The starting design is a 118-residue nanobody that sits against the pre-16S rRNA-processing nuclease YqgF from an Armatimonadota bacterium, reaching across a strand edge and the end of a neighbouring helix.

The target sequence is MKTPATALAIDPGNAKCGLAVVERDGKKVRLLHGEIVNTETLRQRLEELAQDFEFDQVILGNGTTFRAVHEIVLEALPGKAIIVVDERDTSILARERYWEYHPRRGWRRLLPSSLQVPPEPVDHYVALILAERALLPD

The starting binder sequence is QVQLVESGGGLVQPGGSLRLSCVASGFTVSDYTMNWFRQAPGKEREFVAGVYSGSGRTYYADSVKGRFTVSRDDAKNTVYLQMNSLKPEDTGVYYCKRTGPFESETLWGQGTQVTVSS

Predicted structure:
């Protein structure tokens, strides 16, 4: 999928899923919306997001809960293309992305970002990384 | 401080036109995806139209394509919904919604009533 596109990326998980609605803008992927959702409510949340955003494809990580989440996506978003993407090393990259969207302030700016663990879960930034892997050239 | 105020609703005959405004305060509209939703009495709220942050691409529900146009005026920090060829089925309260990169940034306006009746 190399054309301009809006997509929903999903970091599947047993208890929680990370979601990222993105738009590819040239060689960059822009985060339109990110959230973390309980897997038990994923179907409903996907249906709601499809009301807020027009996306033609779903990018799904190949992690441990892939099969369960894949079935939910098929039910909630029929007719959307599903692109499966490798999740290796995404946790490290997601930490770096968190700080890009949540610039450090005060004393935290005195230390490298690699020394600071984000104060909240980053599952939706994992989803953003998956989207970048799917939408950007190699 | 951060708020959305819709205006421009009213009573109009079928086939008529209205232009809704959503004036934003406390933030820059082009940084966010901005949507219009509507809710008819006894029905669930439904998506009408949207404009993406950054690119400014617009998108529409099938029921309004060709009749409604959403636009963003960055100088006035306002999102518009031009509604043409109105039908009784378009009757409802129209809400402006901001959606951002973070869940905490979702914001709804209070709505403006649109009534289409002969």
């Amino acid at each position: 999928m190399k054309t301009p596109a809006t997509a929903l990326a999903i970091d599947p998980g047993n208890a929680k899923c990370g979601l990222a609605v993105v738009e590819r803008d040239g060689k960059k992927v822009r985060l339109l919306h990110g959230e973390i959702v309980n897997t038990e409510t994923l179907r409903q949340r996907l249906e709601e997001l499809a009301q807020d955003f027009e996306f033609d494809q779903v990018i799904l990580g190949n992690g441990t809960t892939f099969r369960a989440v894949h079935e939910i996506v098929l039910e909630a978003l029929p007719g959307k293309a599903i692109i499966v993407v490798d999740e290796r090393d995404t946790s490290i990259l997601a930490r770096e992305r968190y700080w890009e969207y949540h610039p450090r302030r005060g004393w935290r700016r005195l230390l490298p970002s690699s020394l600071q663990v984000p104060p909240e879960p980053v599952d939706h930034y994992v989803a953003l990384i998956l989207a970048e892997r799917a939408l950007l050239p190699d | 401080q951060v708020q959305l105020v819709e205006s421009g609703g009213g009573l109009v005959q079928p086939g008529g036109s209205l232009r809704l405004s959503c004036v934003a305060s406390g933030f820059t509209v082009s940084d966010y995806t901005m949507n219009w939703f509507r809710q008819a009495p006894g029905k669930e709220r439904e998506f009408v139209a949207g404009v993406y942050s950054g690119s400014g691409r617009t998108y529409y529900a099938d029921s309004v394509k060709g009749r409604f146009t959403v636009s963003r005026d960055d100088a006035k920090n306002t999102v518009y919904l031009q509604m043409n060829s109105l039908k009784p089925e378009d009757t409802g309260v129209y809400y402006c919604k901001r959606t951002g990169p973070f869940e905490s940034e979702t914001l709804w306006g209070q709505g403006t009533q649109v009534t289409v009746s002969s």

Numbering is sequential along each chain and follows no antibody scheme. Every structure and outcome here is a computed prediction, and none has been measured.

The binder's CDR3 runs along the strand, where Gly100 and Pro101 use their backbones to hydrogen-bond to target His33 and Gly34. At the helix end, binder Lys97 forms a salt bridge with target Asp52, while binder Thr33, Tyr52, Tyr59 and Thr99 surround target Phe53. In CDR2, Ser55 and Arg57 hold target Glu23. Each mutant is made from the incumbent, the best design so far, and compared with it.

Is a mutant with lysine in place of Ser55 and asparagine in place of Lys97 likely to bind less well? Yes, the predicted harm is large, and the starting design stays. Ser55 hydrogen-bonds to target Glu23, and Lys97 pairs with target Asp52. The mutant cannot be placed reliably, so its contacts are unknown. Neutral asparagine cannot preserve a salt bridge, which is a plausible cost, but either swap could be responsible.

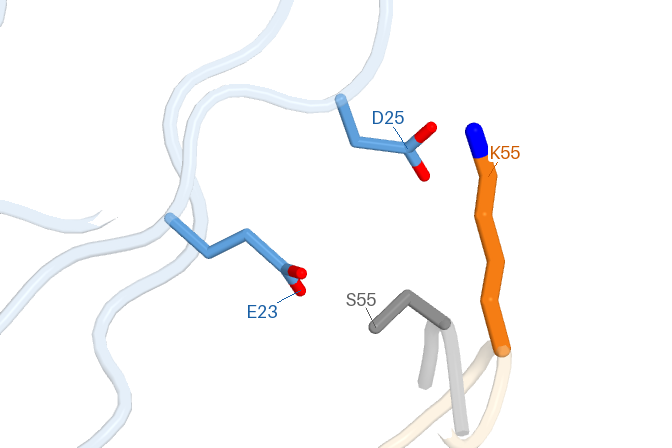
Lysine (orange) in place of Ser55 (gray) is laid onto the earlier pose, with target Glu23 and Asp25 in blue. Dashes in these pictures mark polar contacts in a single prediction; only those that persist from model to model count as bonds in the text.

Do glutamine in place of Pro101 and proline in place of Glu103 make the binder less effective? No, it is predicted to be more effective, and both swaps carry forward. Gln101 keeps the backbone bond to target Gly34, hydrogen-bonds to the backbone of target Leu31, which proline only leans on, and reaches target Tyr101. Pro103 rests against target His33 and Glu35. Since Glu103 puts a negative charge beside that same glutamate, relief of repulsion may contribute.

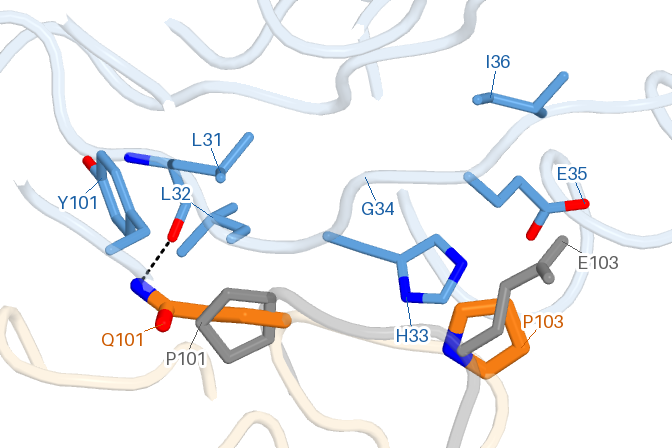
Glutamine at 101 and proline at 103 appear with target Leu31 through Ile36 and Tyr101.

Should isoleucine in place of Thr99 go into affinity maturation? Yes, it boosts predicted binding and joins the incumbent. Threonine touches target His33 and Phe53, whereas isoleucine touches target Asp52 and Phe53. Further along CDR3, Phe102 shifts from target His102 to His124 and Tyr125. A slightly larger, still branched, nonpolar side chain probably suits the target's aromatic ring better.

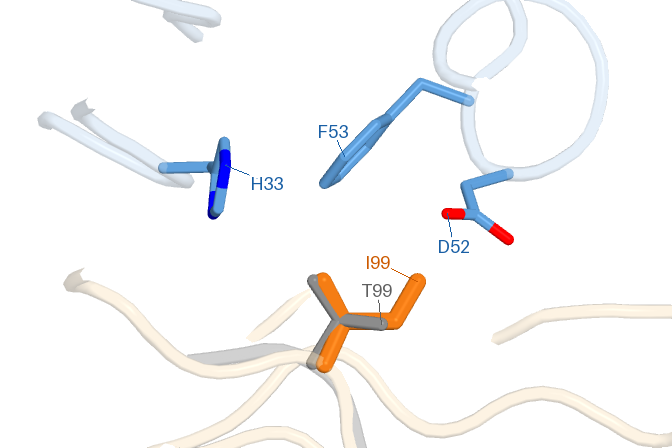
Isoleucine in place of Thr99 is shown with target His33, Asp52 and Phe53.

Is the version with arginine in place of Tyr59, leucine in place of Gly100 and arginine in place of Phe102 a better binder than the incumbent? No, it is predicted to be far poorer. Arg59 and Leu100 retain their predecessors' contacts, but Arg102 leaves target His124 and Tyr125 to hydrogen-bond with target His102. Binder Gln101 also stops packing against target Leu31 and Tyr101. Looser packing at the CDR3 tip may explain the drop, though no swap is isolated.

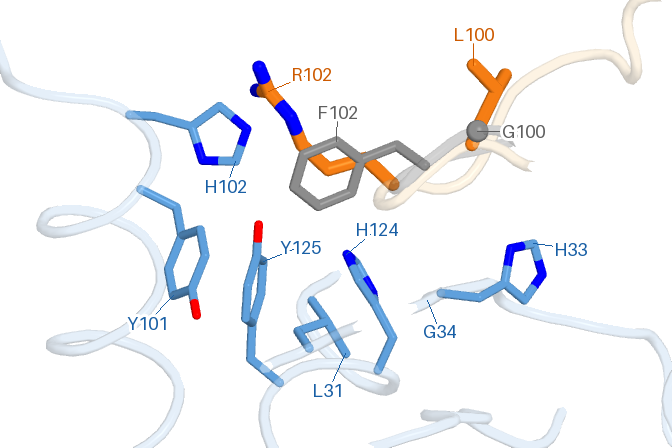
Arginine at 102 and leucine at 100 appear with target His33, His102, His124 and Tyr125.

Do tryptophan in place of Ile99, proline in place of Gln101 and arginine in place of Phe102 help or harm? They harm predicted binding greatly. The original residues touch the target's helix end, strand edge and His124–Tyr125 patch respectively, and the mutant has no dependable pose. The starting design accommodates Pro101, so suspicion falls more on tryptophan's bulk and the loss of the phenyl ring.

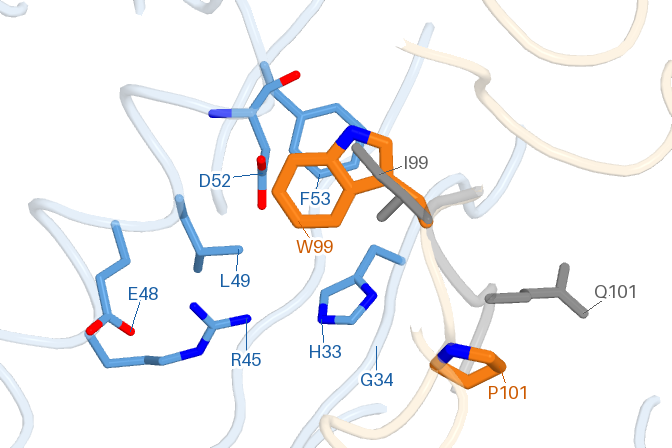
Tryptophan at 99 and proline at 101 are laid onto the earlier pose near target His33, Gly34, Asp52 and Phe53.

Are asparagine in place of Tyr59, tyrosine in place of Ile99 and phenylalanine in place of Gln101 likely to be harmful? Yes, severely so in the prediction. In the incumbent, Tyr59 and Ile99 both contact target Asp52 and Phe53, and Gln101 bonds to target Leu31. No trustworthy arrangement emerges for the mutant, so crowding by a large ring at 99 is only one possibility.

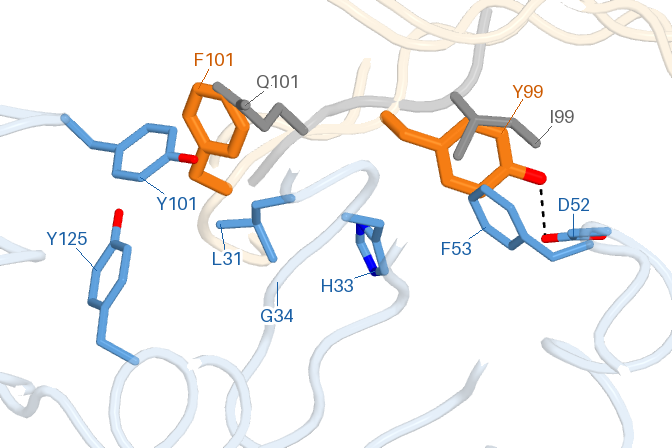
Phenylalanine at 101 and tyrosine at 99 are shown with target Leu31, His33, Asp52 and Phe53.

Do lysine in place of Asn35, isoleucine in place of Tyr59 and arginine in place of Lys97 render the binder less effective? Yes, it is modelled as far less effective. Lys35 in CDR1 keeps the bond to the backbone of target Asp52, but Ile59 loses its own and merely grazes target Glu54. Arg97, although still positive, forms no lasting salt bridge. This suggests that holding target Asp52 depends on geometry as well as charge.

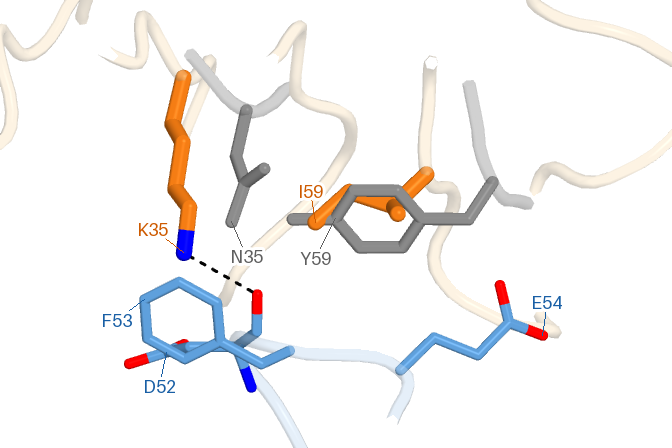
Isoleucine at 59 and lysine at 35 appear with target Asp52, Phe53 and Glu54.

Should aspartate in place of Glu105 go into affinity maturation? It is optional, as predicted binding is about the same, and the incumbent stays. Neither acid at this CDR3 position makes a lasting contact with the target, so shortening the side chain presumably changes little.

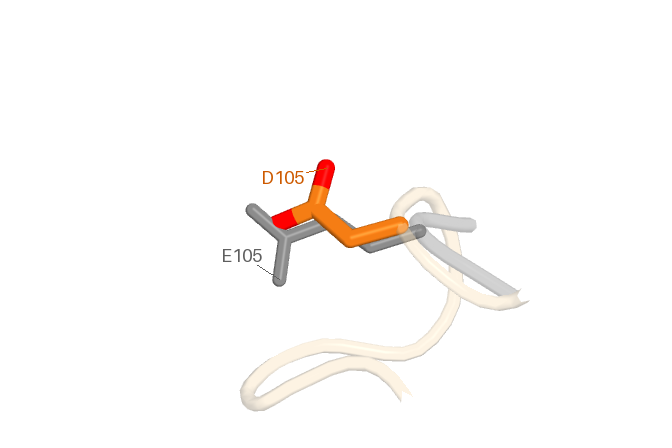
Aspartate in place of Glu105 is shown, with no target residue near enough to draw.

Does the version with arginine in place of both Ile99 and Phe102 outdo the incumbent? No, it is expected to bind far more poorly, and its position on the target is uncertain. Ile99 lies against target Asp52 and Phe53, and Phe102 against target His124 and Tyr125. Long, charged side chains probably fit these largely aromatic surfaces badly, even with an acid nearby.

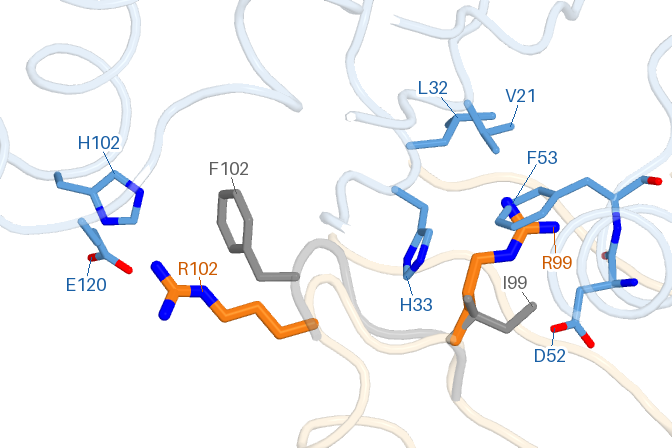
Arginines at 99 and 102 are laid onto the earlier pose with target His33, Asp52, Phe53 and His102.

Does proline in place of Phe102 help or harm? It harms predicted binding. The ring's contacts with target His124 and Tyr125 vanish, and proline finds no steady partner. Binder Gly100 loses its bond to target His33, while binder Ser55 switches from target Glu23 to Arg30. The phenyl ring thus seems to help seat the wider interface, although proline's rigid backbone may also matter.

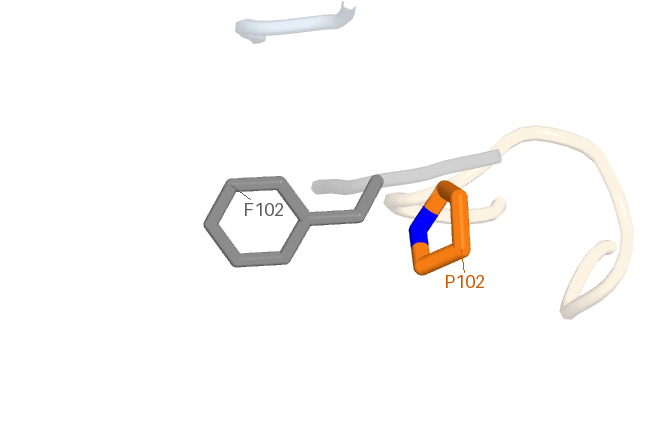
Proline in place of Phe102 is shown with the old binder laid onto the new pose and no target residue in drawing range.

Is arginine in place of Tyr59, on its own, likely to be harmful? No, it is predicted to be neutral, and the incumbent keeps tyrosine. Arginine still lies along target Phe53 and Glu54, and bonds to the backbone of target Gln51 instead of Asp52. Its long stem and polar tip apparently do much the same job. The earlier drop with Arg59, Leu100 and Arg102 therefore probably involves the CDR3 swaps.

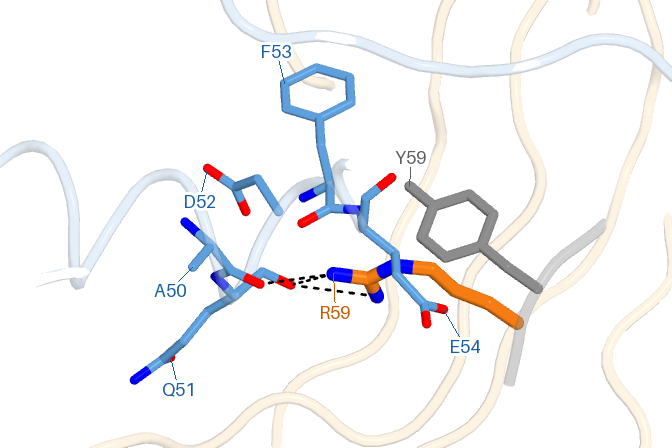
Arginine in place of Tyr59 appears with target Ala50 through Glu54.

Do glycine in place of Tyr52 and glutamine in place of Ser55 make the binder less effective? Yes, computed binding is weaker. Tyr52 covers target Thr6, Leu32 and Phe53 and bonds to the backbone of target Glu54, while Ser55 bonds to target Glu23. Neither replacement holds a contact, and binder Arg57 loses its salt bridge too. The CDR2 residues appear to support one another.

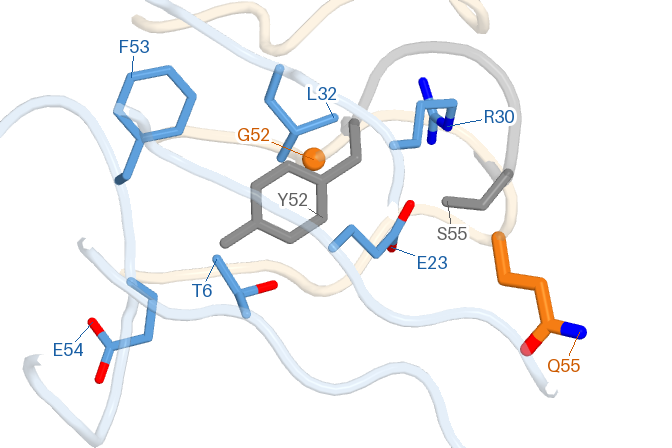
Glycine at 52 and glutamine at 55 are shown with target Thr6, Glu23, Leu32, Phe53 and Glu54.

Does methionine in place of Gln101 belong in affinity maturation? It is optional, since modelled binding hardly changes, and it is not carried forward. Methionine gives up the hydrogen bond to target Leu31 but still touches target Leu31 and Tyr101 and keeps the backbone bond to target Gly34. Glutamine's polar tip therefore looks dispensable.

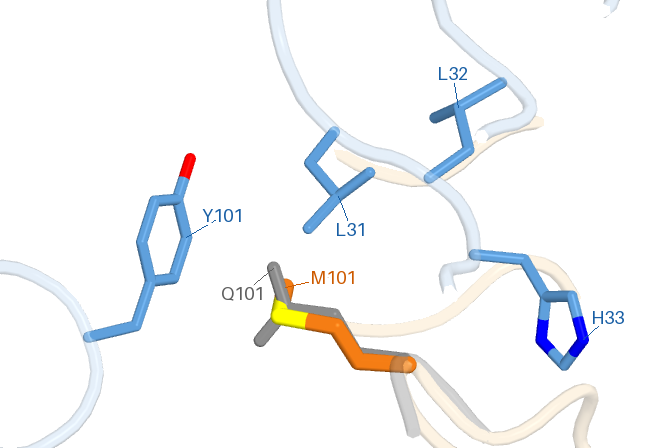
Methionine in place of Gln101 appears with target Leu31, Leu32, His33 and Tyr101.

Is the version with histidine in place of Tyr59, proline in place of Gln101 and serine in place of Pro103 a better binder? Yes, it is predicted to be better and becomes the incumbent. His59 loses tyrosine's hydrogen bond and only brushes the target's helix end. Ser103 makes faint contact with the strand, where proline rests on target Glu35. Pro101 keeps the backbone bond to target Gly34, Ile99 gains target His33, and Phe102 moves from target His124 and Tyr125 to His102. These mostly lighter contacts do not explain the gain.

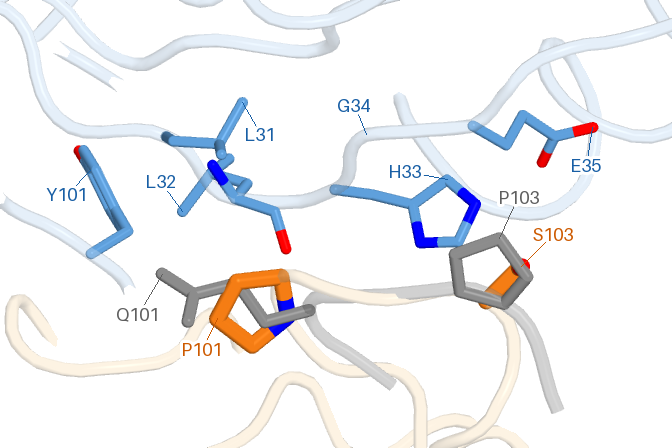
Proline at 101 and serine at 103 are shown with target Leu31 through Glu35 and Tyr101.

Do tyrosine in place of His59, proline in place of Ile99 and proline in place of Ser103 help or harm? They do great harm to predicted binding. Tyr59 regains its bond to target Asp52, and Pro103 leans on target His33 and Glu35. Pro99 still touches target Asp52 and Phe53, but the backbone bond to target His33 passes to it from Gly100. Since the other two swaps restore residues of an earlier incumbent, distortion of the loop by Pro99 is a reasonable, unproven explanation.

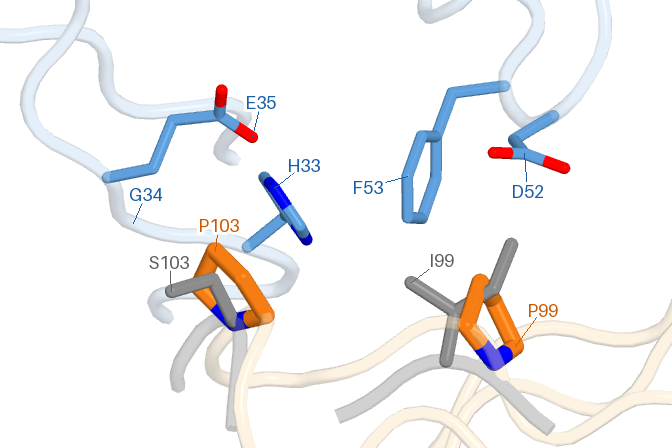
Prolines at 99 and 103 appear with target His33, Gly34, Glu35, Asp52 and Phe53.

Is valine in place of Pro101 likely to be harmful? No, it is predicted to be beneficial, and it is kept. Valine preserves the backbone bond to target Gly34 but gives up contact with target Leu31. Binder Phe102 now reaches target Leu31 and Tyr125, and binder Ser104 meets target Glu35. Valine favors an extended backbone, which may let its neighbours settle along the strand.

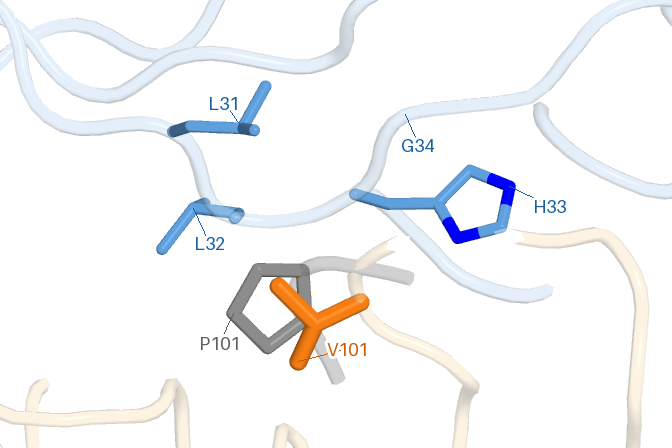
Valine in place of Pro101 is shown with target Leu31 through Gly34.

Do isoleucine in place of Thr33, tyrosine in place of His59 and proline in place of Val101 render the binder less effective? Yes, far less effective by prediction. Ile33 adds contact with target Leu32, Tyr59 bonds to target Asp52, and Pro101 keeps the bond to target Gly34. However, binder Asn35 loses a bond to target Asp52, binder Tyr52 leaves target Phe53, and binder Phe102 leaves target Leu31. Undoing the valine probably accounts for part of the loss, and crowding by Ile33 may add to it.

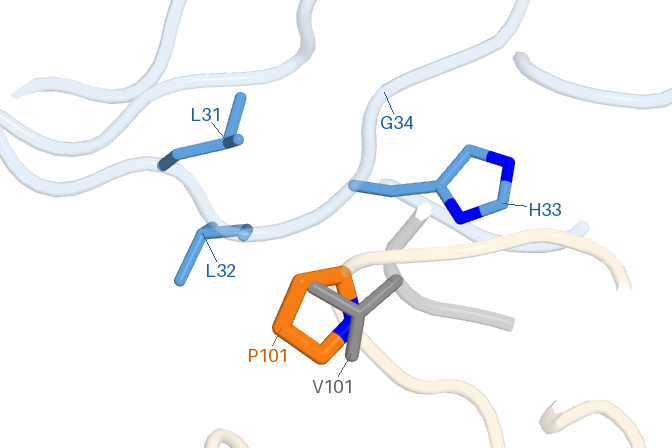
Proline in place of Val101 is shown with target Leu31 through Gly34.

The best design overall is the mutant that introduces Val101, and it is predicted to bind far better than the start, with a confidently modelled interface. It carries histidine in place of Tyr59, isoleucine in place of Thr99, valine in place of Pro101 and serine in place of Glu103.

Its sequence is QVQLVESGGGLVQPGGSLRLSCVASGFTVSDYTMNWFRQAPGKEREFVAGVYSGSGRTHYADSVKGRFTVSRDDAKNTVYLQMNSLKPEDTGVYYCKRIGVFSSETLWGQGTQVTVSS

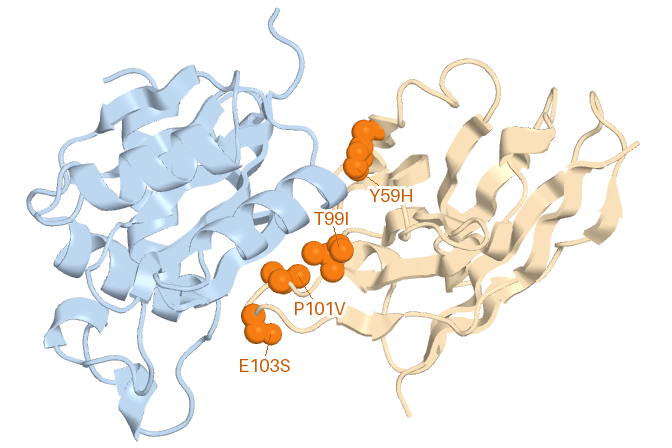
The whole final complex shows the target in pale blue and the binder in pale orange, with side chains that differ from the start as orange spheres.

Against this target, the predictions favor a binder that grips both the helix end and the strand edge. At the helix end, that means Lys97 and Asn35 for target Asp52, with a medium-sized nonpolar Ile99, an aromatic Tyr52 and a small Thr33 around target Phe53. Nearby, polar Ser55 and positive Arg57 hold target Glu23. Along the strand, the predictions favor backbone hydrogen bonds from Gly100, Val101 and Ser103 to target His33 and Gly34, an uncharged residue at 103 beside target Glu35, and an aromatic Phe102 against target Leu31, Tyr101, His102 and Tyr125.

Binder position 59 is more permissive, with histidine in the best design and arginine on a par with tyrosine, and position 105 accepts either acid. The predictions disfavor proline at 102. On evidence from combined swaps only, they also disfavor arginine at 102, aromatic residues, arginine or proline at 99, replacing Lys97, and stripping the ring from Tyr52.